The target is an ABM domain-containing protein from a Dehalococcoidia bacterium.

Target sequence: MPTTLWRLKVAADKQAEFERLTSQLVRDVAENEPESIFEYRRGVEDPLTYVLFLSFDDEQAFQRYSTADYHTGASGQIMECLAEAPVPDELERF

Starting nanobody binder, numbered sequentially: EVQLVESGGGVVQPGGSLRLSCVASRIVSRLQLMAWYRQTPGNQRDWLATITRRGKTQYADSVKGRFTVSRDNAKNTVYLQMNSLRPEDTALYYCRDFILGYWGQGTLVTVSS

The predicted pose of the binder on its target:
Amino acid sequence: MPTTLWRLKVAADKQAEFERLTSQLVRDVAENEPESIFEYRRGVEDPLTYVLFLSFDDEQAFQRYSTADYHTGASGQIMECLAEAPVPDELERF
Amino acid sequence: EVQLVESGGGVVQPGGSLRLSCVASRIVSRLQLMAWYRQTPGNQRDWLATITRRGKTQYADSVKGRFTVSRDNAKNTVYLQMNSLRPEDTALYYCRDFILGYWGQGTLVTVSS
């Protein structure tokens, strides 16, 4: 069960665009991979900090998501909103 | 299986330097979000560094200041420059494409006197 927590820091002038793009990505993932967990949260103390928790049922589900046009088409635009490279935290105990 | 190929590993003495390379044979992701990891026997892979296509970087605290990730987009290559190597840096080093979910095969770095 592939599971990652991402920490993201968004550029101040890109926050609205980031939330628009990621909200659409969340809807697309829910439609295409309804058994996945794919959720963003915004930091309370630092609202330019976000986390994404993603978890897919198996490697096949992750590969469908990773290579799907709705993900690959959005990923570059989302990366352009970041102030820093995102930081992953790999998780294994569900 | 040959989407990502690491090279540049070897045996060095403490305090030495190595530069690792990760060459992508597929251009679909265009290396939008790449990372370096390492793994010691009996342990999980540890994240070391992330780099975006635009060259933004982030590092794990354990290597910050000693390791530098960089890229050459014309060569579809990401590098890890490792300086001031210590025996605890001995590991298999992997690159990863986070957009497409690929791992390389790993390249071994051994730091010993």

All structures and effects on binding described here come from computation, not from experiment.

## Candidate 1: Q58W

Problem: The binder's Gln58, in CDR2, hydrogen-bonds to the target's Glu84 and lies against Ala85 and Val87. What does Q58W do?

Solution: Predicted stability is about unchanged, so the starting sequence remains the working design. Trp58 covers the target loop at Leu82 and Glu84 to Pro86 and hydrogen-bonds to Ala83's backbone. However, the binder shifts, its Tyr37 losing a hydrogen bond to target Glu90 and its Trp47 leaving Val87 and Pro88 for Ala85. Gains and losses probably cancel.

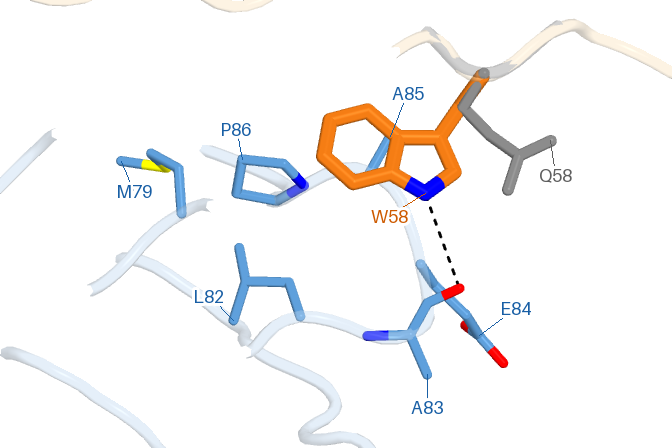
Q58W near target Met79 and Leu82 to Pro86, with the old binder overlaid on the new pose (old side chain gray, new orange, target residues blue). The close-ups each come from a single predicted structure, whose polar contacts are dashed; the text goes by what most predictions agree on, which may be fewer bonds.

## Candidate 2: L33Y, T50V, Q58D, L100H

Problem: Binder Leu33 touches target Trp6, Met79 and Pro86, while Thr50 touches Ala85 and hydrogen-bonds to Pro86's backbone. Gln58 bonds to Glu84, and Leu100 meets Ser66 and Thr67. What if all four change?

Solution: The predicted loss is large, and no reliable binding arrangement emerges. Valine lacks threonine's hydroxyl, and Asp58 might repel target Glu84, but no single change can be blamed.

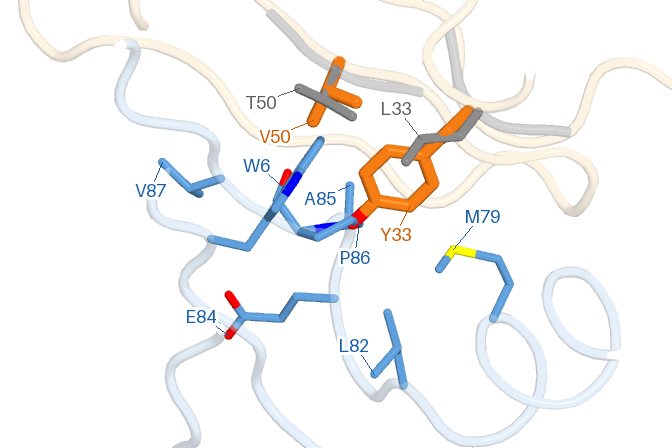
L33Y and T50V overlaid on the earlier pose, near target Trp6, Met79, Ala85 and Pro86.

## Candidate 3: L100T

Problem: In CDR3, binder Leu100 rests on target Thr67, and its backbone hydrogen-bonds to Ser66. How does L100T fare?

Solution: It is predicted to destabilize the complex and is set aside. Thr100 makes a backbone hydrogen bond to target Gln63 instead, and the shorter side chain no longer reaches Thr67, a plausible source of the cost.

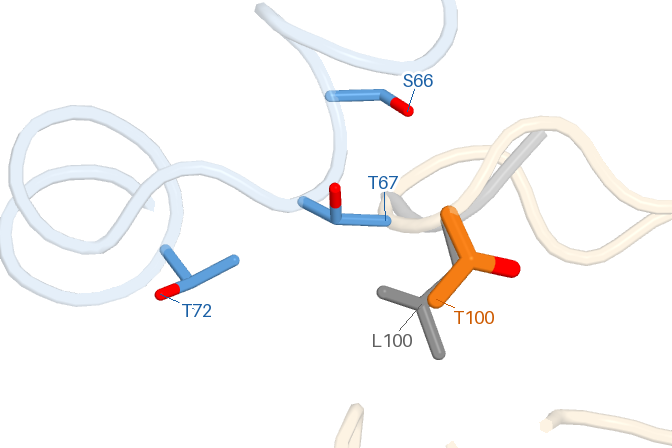
L100T beside target Ser66, Thr67 and Thr72.

## Candidate 4: L33Y, K56L, R96F, F98W

Problem: Binder Leu33 touches target Trp6, Met79 and Pro86, and Lys56 lies along Ala83 and Glu84. Arg96 forms a salt bridge with Glu90, and Phe98 contacts Trp6 and Pro88. What follows from changing them together?

Solution: A large predicted loss results, with the binder's placement uncertain. Phe96 cannot form a salt bridge, and larger rings at 33 and 98 may crowd target Trp6, though these effects cannot be separated.

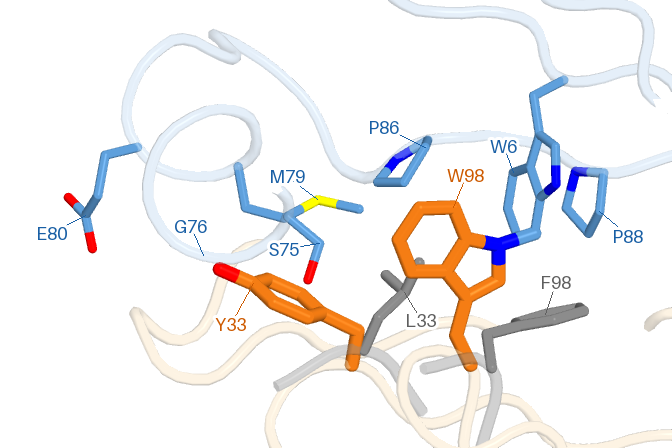
L33Y and F98W near target Trp6, Met79, Pro86 and Pro88.

## Candidate 5: G101S

Problem: Binder Gly101, in CDR3, only grazes target Phe62 and Gln63. What is the effect of G101S?

Solution: The change brings a predicted loss and is dropped. Ser101 contacts Phe62 and makes a backbone hydrogen bond to Gln63, but neighboring binder Leu100 loses its bond to target Ser66. Glycine's flexibility may help this loop fit.

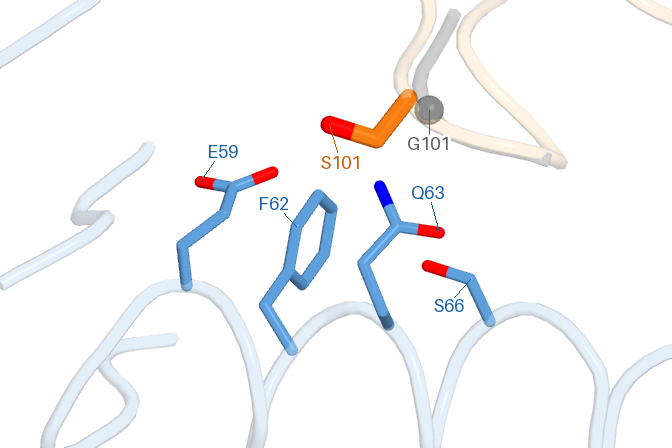
G101S with target Glu59, Phe62, Gln63 and Ser66.

## Candidate 6: R54L, R96M, F98W, G101L

Problem: Binder Arg54 and Arg96 form salt bridges with target Glu80 and Glu90, respectively. Phe98 touches Trp6 and Pro88, and Gly101 skims Phe62 and Gln63. How do these hydrophobic replacements perform?

Solution: They are predicted to destabilize the complex greatly. The binder docks differently, with Met96 on target Trp6, Trp98 on Ala85 and Pro86, Leu101 on Tyr65 and His71, and Leu54 lacking a consistent partner. The new packing apparently cannot replace the original arrangement and its salt bridges.

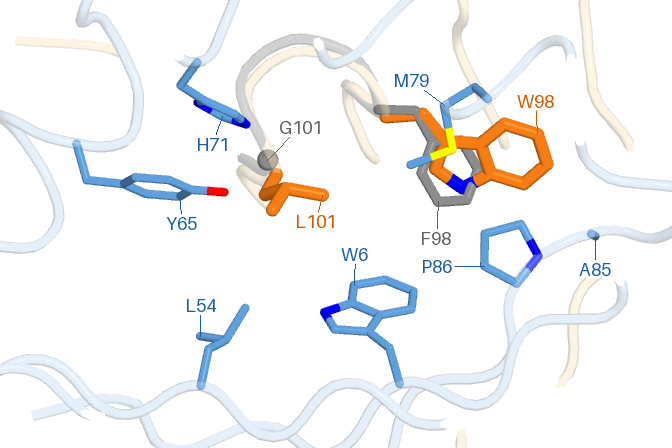
F98W and G101L near target Tyr65, His71, Ala85 and Pro86, with the old binder overlaid on the new pose.

## Candidate 7: R54Y

Problem: In CDR2, binder Arg54 lies against target Glu80 and pairs with its charge. What happens with R54Y?

Solution: The predicted loss is severe, and the model finds no dependable pose. Tyrosine removes the charge and adds a rigid ring, which may fit poorly beside this target helix.

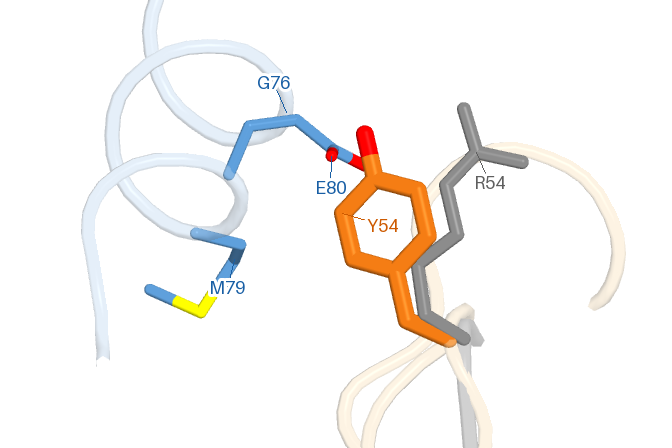
R54Y overlaid on the earlier pose, near target Gly76, Met79 and Glu80.

## Candidate 8: R54A

Problem: R54A trims that same binder arginine, the partner of target Glu80, to a methyl group. What is the result?

Solution: Predicted stability is essentially level, and the working design stays. Ala54 has no lasting target contact, and binder Leu100 loses its bond to target Ser66. The salt bridge thus seems dispensable, suggesting that tyrosine's problem is its bulk or shape.

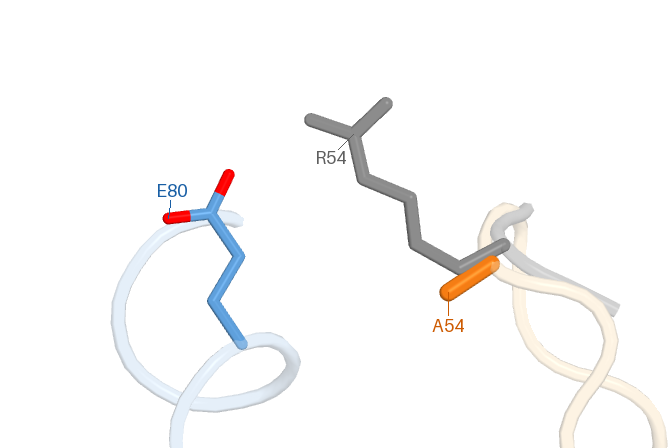
R54A beside target Glu80.

## Candidate 9: R54A, Q58W, I99F, L100T

Problem: Binder Arg54 pairs with target Glu80, Gln58 bonds to Glu84, Ile99 touches Ser75, and Leu100 meets Ser66 and Thr67. What does this combination do?

Solution: It is predicted to stabilize the complex and becomes the working design, carrying all four changes. Phe99 lies against target His71, Thr72 and Ser75, with a backbone hydrogen bond to Ser66. Thr100 bonds to Gln63, Ala54 only brushes Glu80, and Trp58 covers the loop as in candidate 1.

The binder shifts, again giving up the Tyr37 bond, while its Thr52 reaches target Met79 and its Lys56 bonds to Glu80's backbone. Phe99 is a tempting explanation, since the other changes are neutral or unfavorable singly, but it is never tested alone and they may cooperate.

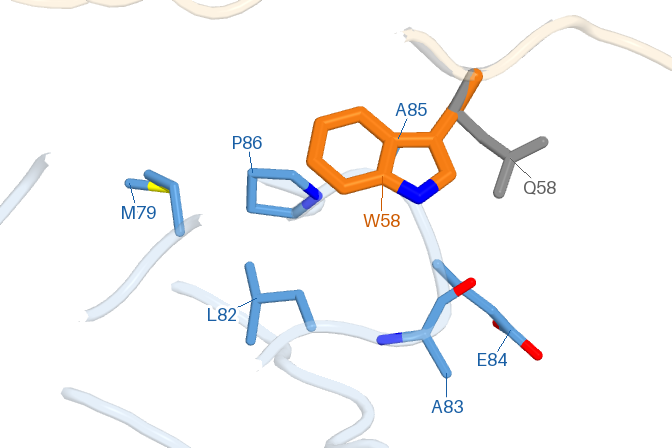
Q58W near target Met79 and Leu82 to Pro86, with the old binder overlaid on the new pose.

## Candidate 10: Q32K

Problem: Binder Gln32, in CDR1, makes only glancing contact with target Thr72. How does Q32K compare?

Solution: A large predicted loss rules it out. Lys32 presses against Thr72, while binder Thr52 loses contact with target Met79. The contacts hardly explain so big a drop, though a long, charged side chain here may disturb the binder's seating.

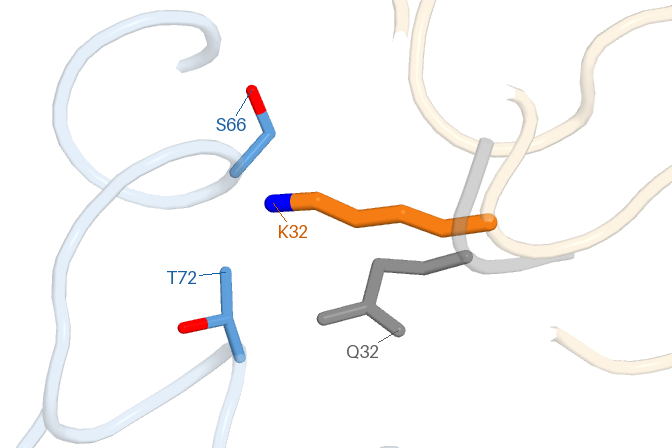
Q32K near target Ser66 and Thr72.

## Candidate 11: W58F

Problem: Binder Trp58 spans the target loop from Leu82 to Pro86 and hydrogen-bonds to Ala83's backbone. What does W58F change?

Solution: The complex is predicted to be destabilized, so tryptophan stays. Phe58 reaches only Glu84 and Ala85, although binder Thr52 gains a hydrogen bond to target Glu80. In this pose, tryptophan's broader ring and its NH donor probably both matter.

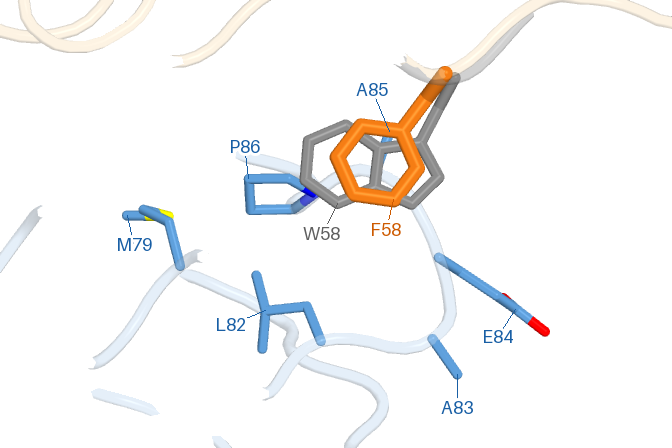
W58F with target Met79 and Leu82 to Pro86.

## Candidate 12: K56H

Problem: In CDR2, binder Lys56 now rests on target Glu80 and hydrogen-bonds to the backbones of Glu80 and Leu82. How does K56H fare?

Solution: It is predicted to destabilize the complex sharply, leaving the pose unresolved. Histidine, shorter and mostly neutral, probably cannot reach the backbone carbonyls at this helix end as lysine's charged tip does.

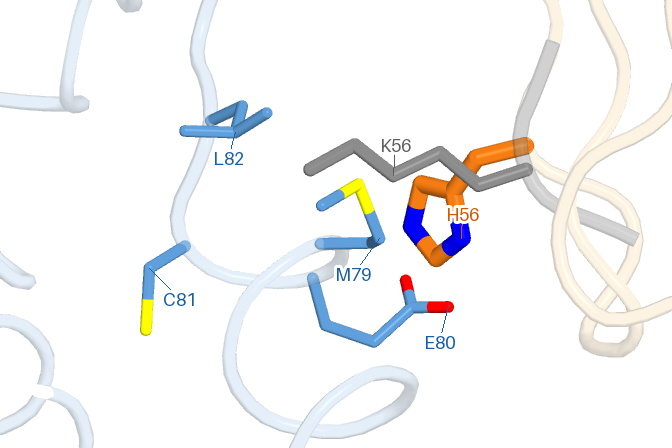
K56H beside target Met79, Glu80, Cys81 and Leu82.

## Candidate 13: L33I, T52P, W58V, F98W

Problem: Binder Leu33 touches target Trp6, Met79 and Pro86, and Thr52 touches Met79. Trp58 covers the Leu82 to Pro86 loop, and Phe98 meets Trp6 and Pro88. What if all are replaced?

Solution: The outcome is a large predicted loss with no trustworthy pose. Valine offers far less surface than tryptophan, and proline may distort CDR2, but the individual contributions are unknown.

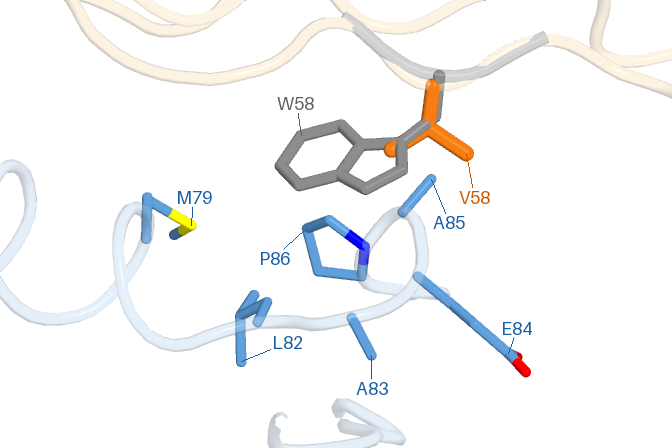
W58V overlaid on the earlier pose, near target Met79 and Leu82 to Pro86.

## Candidate 14: T52N

Problem: Binder Thr52, in CDR2, sits against target Met79. What comes of T52N?

Solution: This change is predicted to destabilize the complex strongly. Asn52 scarcely meets Met79 or Glu80. Binder Lys56 also loses its bond to Glu80's backbone, and Trp58 loses its Leu82 contact and Ala83 bond. Compact, branched threonine likely helps position its CDR2 neighbors.

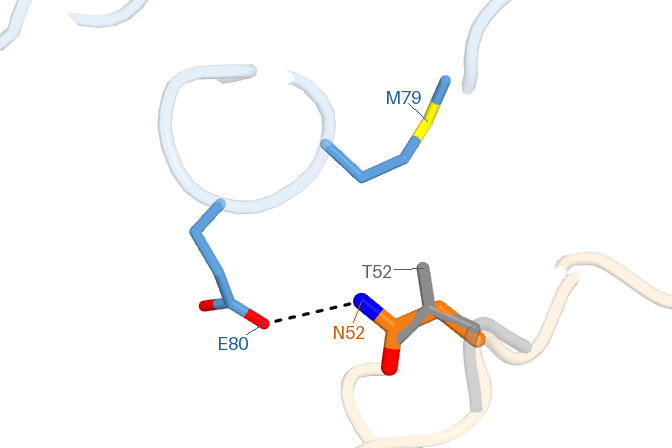
T52N near target Met79 and Glu80.

## Candidate 15: F98Q

Problem: In CDR3, binder Phe98 contacts target Trp6 and Pro88. What is the effect of F98Q?

Solution: A predicted gain makes this the working design. Gln98 keeps only the Pro88 contact, but binder Phe99 now reaches target Trp6, Arg30 meets Thr72, and Tyr102 meets Gln63. Removing the ring may give its neighbors room to settle.

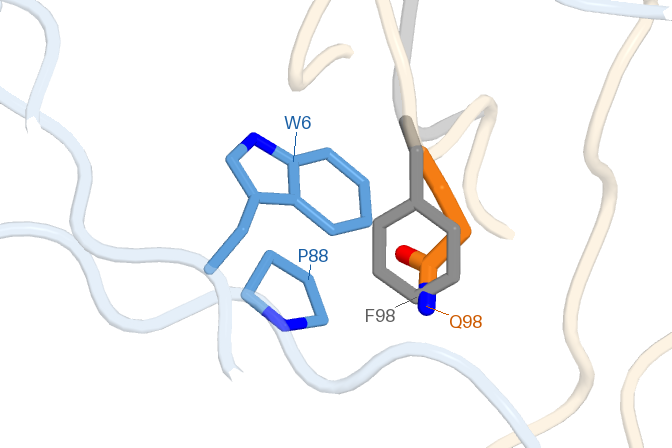
F98Q with target Trp6 and Pro88.

## Candidate 16: Q32G

Problem: Binder Gln32 now hydrogen-bonds to the backbone of target Thr72. What happens with Q32G?

Solution: It is predicted to stabilize the complex and is kept. Gly32 has no persistent target contact, so its own interactions do not explain the gain. Less bulk or more flexibility may let CDR1 fit better, which would also be consistent with lysine's poor showing.

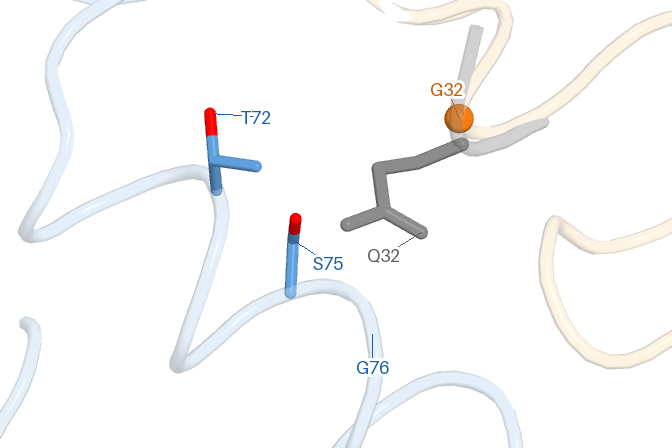
Q32G near target Thr72, Ser75 and Gly76.

## What the predictions favor

Candidate 16 is the best design, with a confidently modelled interface and a large predicted gain over the start. It carries Q32G, R54A, Q58W, F98Q, I99F and L100T.

Final sequence: EVQLVESGGGVVQPGGSLRLSCVASRIVSRLGLMAWYRQTPGNQRDWLATITRAGKTWYADSVKGRFTVSRDNAKNTVYLQMNSLRPEDTALYYCRDQFTGYWGQGTLVTVSS

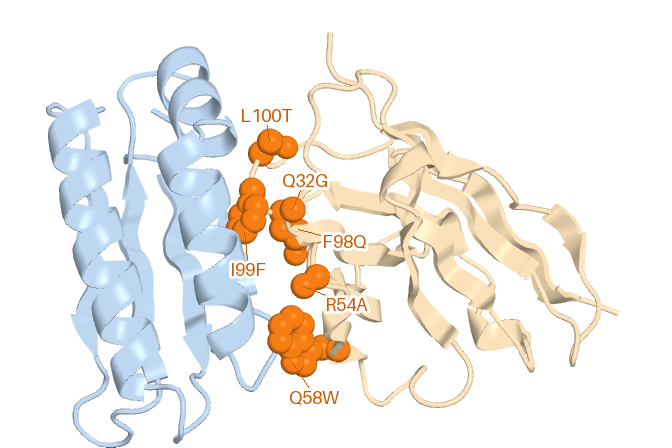
The final complex, with the target pale blue, the binder pale orange and the changed side chains as orange spheres.

The predictions favor hydrophobic cover for the target's Trp6 and Met79, supplied by binder Leu33 and the ring of Phe99, which also reaches His71 and Ser75. On the target's Leu82 to Pro86 loop, they favor a broad ring that donates a hydrogen bond, as binder Trp58 does. Beside it, Lys56 provides a long, charged donor for the target backbone, and compact Thr52 hydrogen-bonds to Glu80.

Binder Arg96 and Arg30 form salt bridges with target Glu90 and Asp69, although neither is tested alone. The binder's backbone at 99 and 100 bonds to target Ser66 and Gln63.

Elsewhere on the binder, less bulk is preferred or tolerated: glycine at 32 and 101, alanine at 54, and glutamine rather than a ring at 98. The predictions argue against lysine at 32, asparagine at 52, tyrosine at 54, histidine at 56, phenylalanine at 58 and serine at 101. Tyrosine at 33 and tryptophan at 98 are suspect too, but appear only in combinations.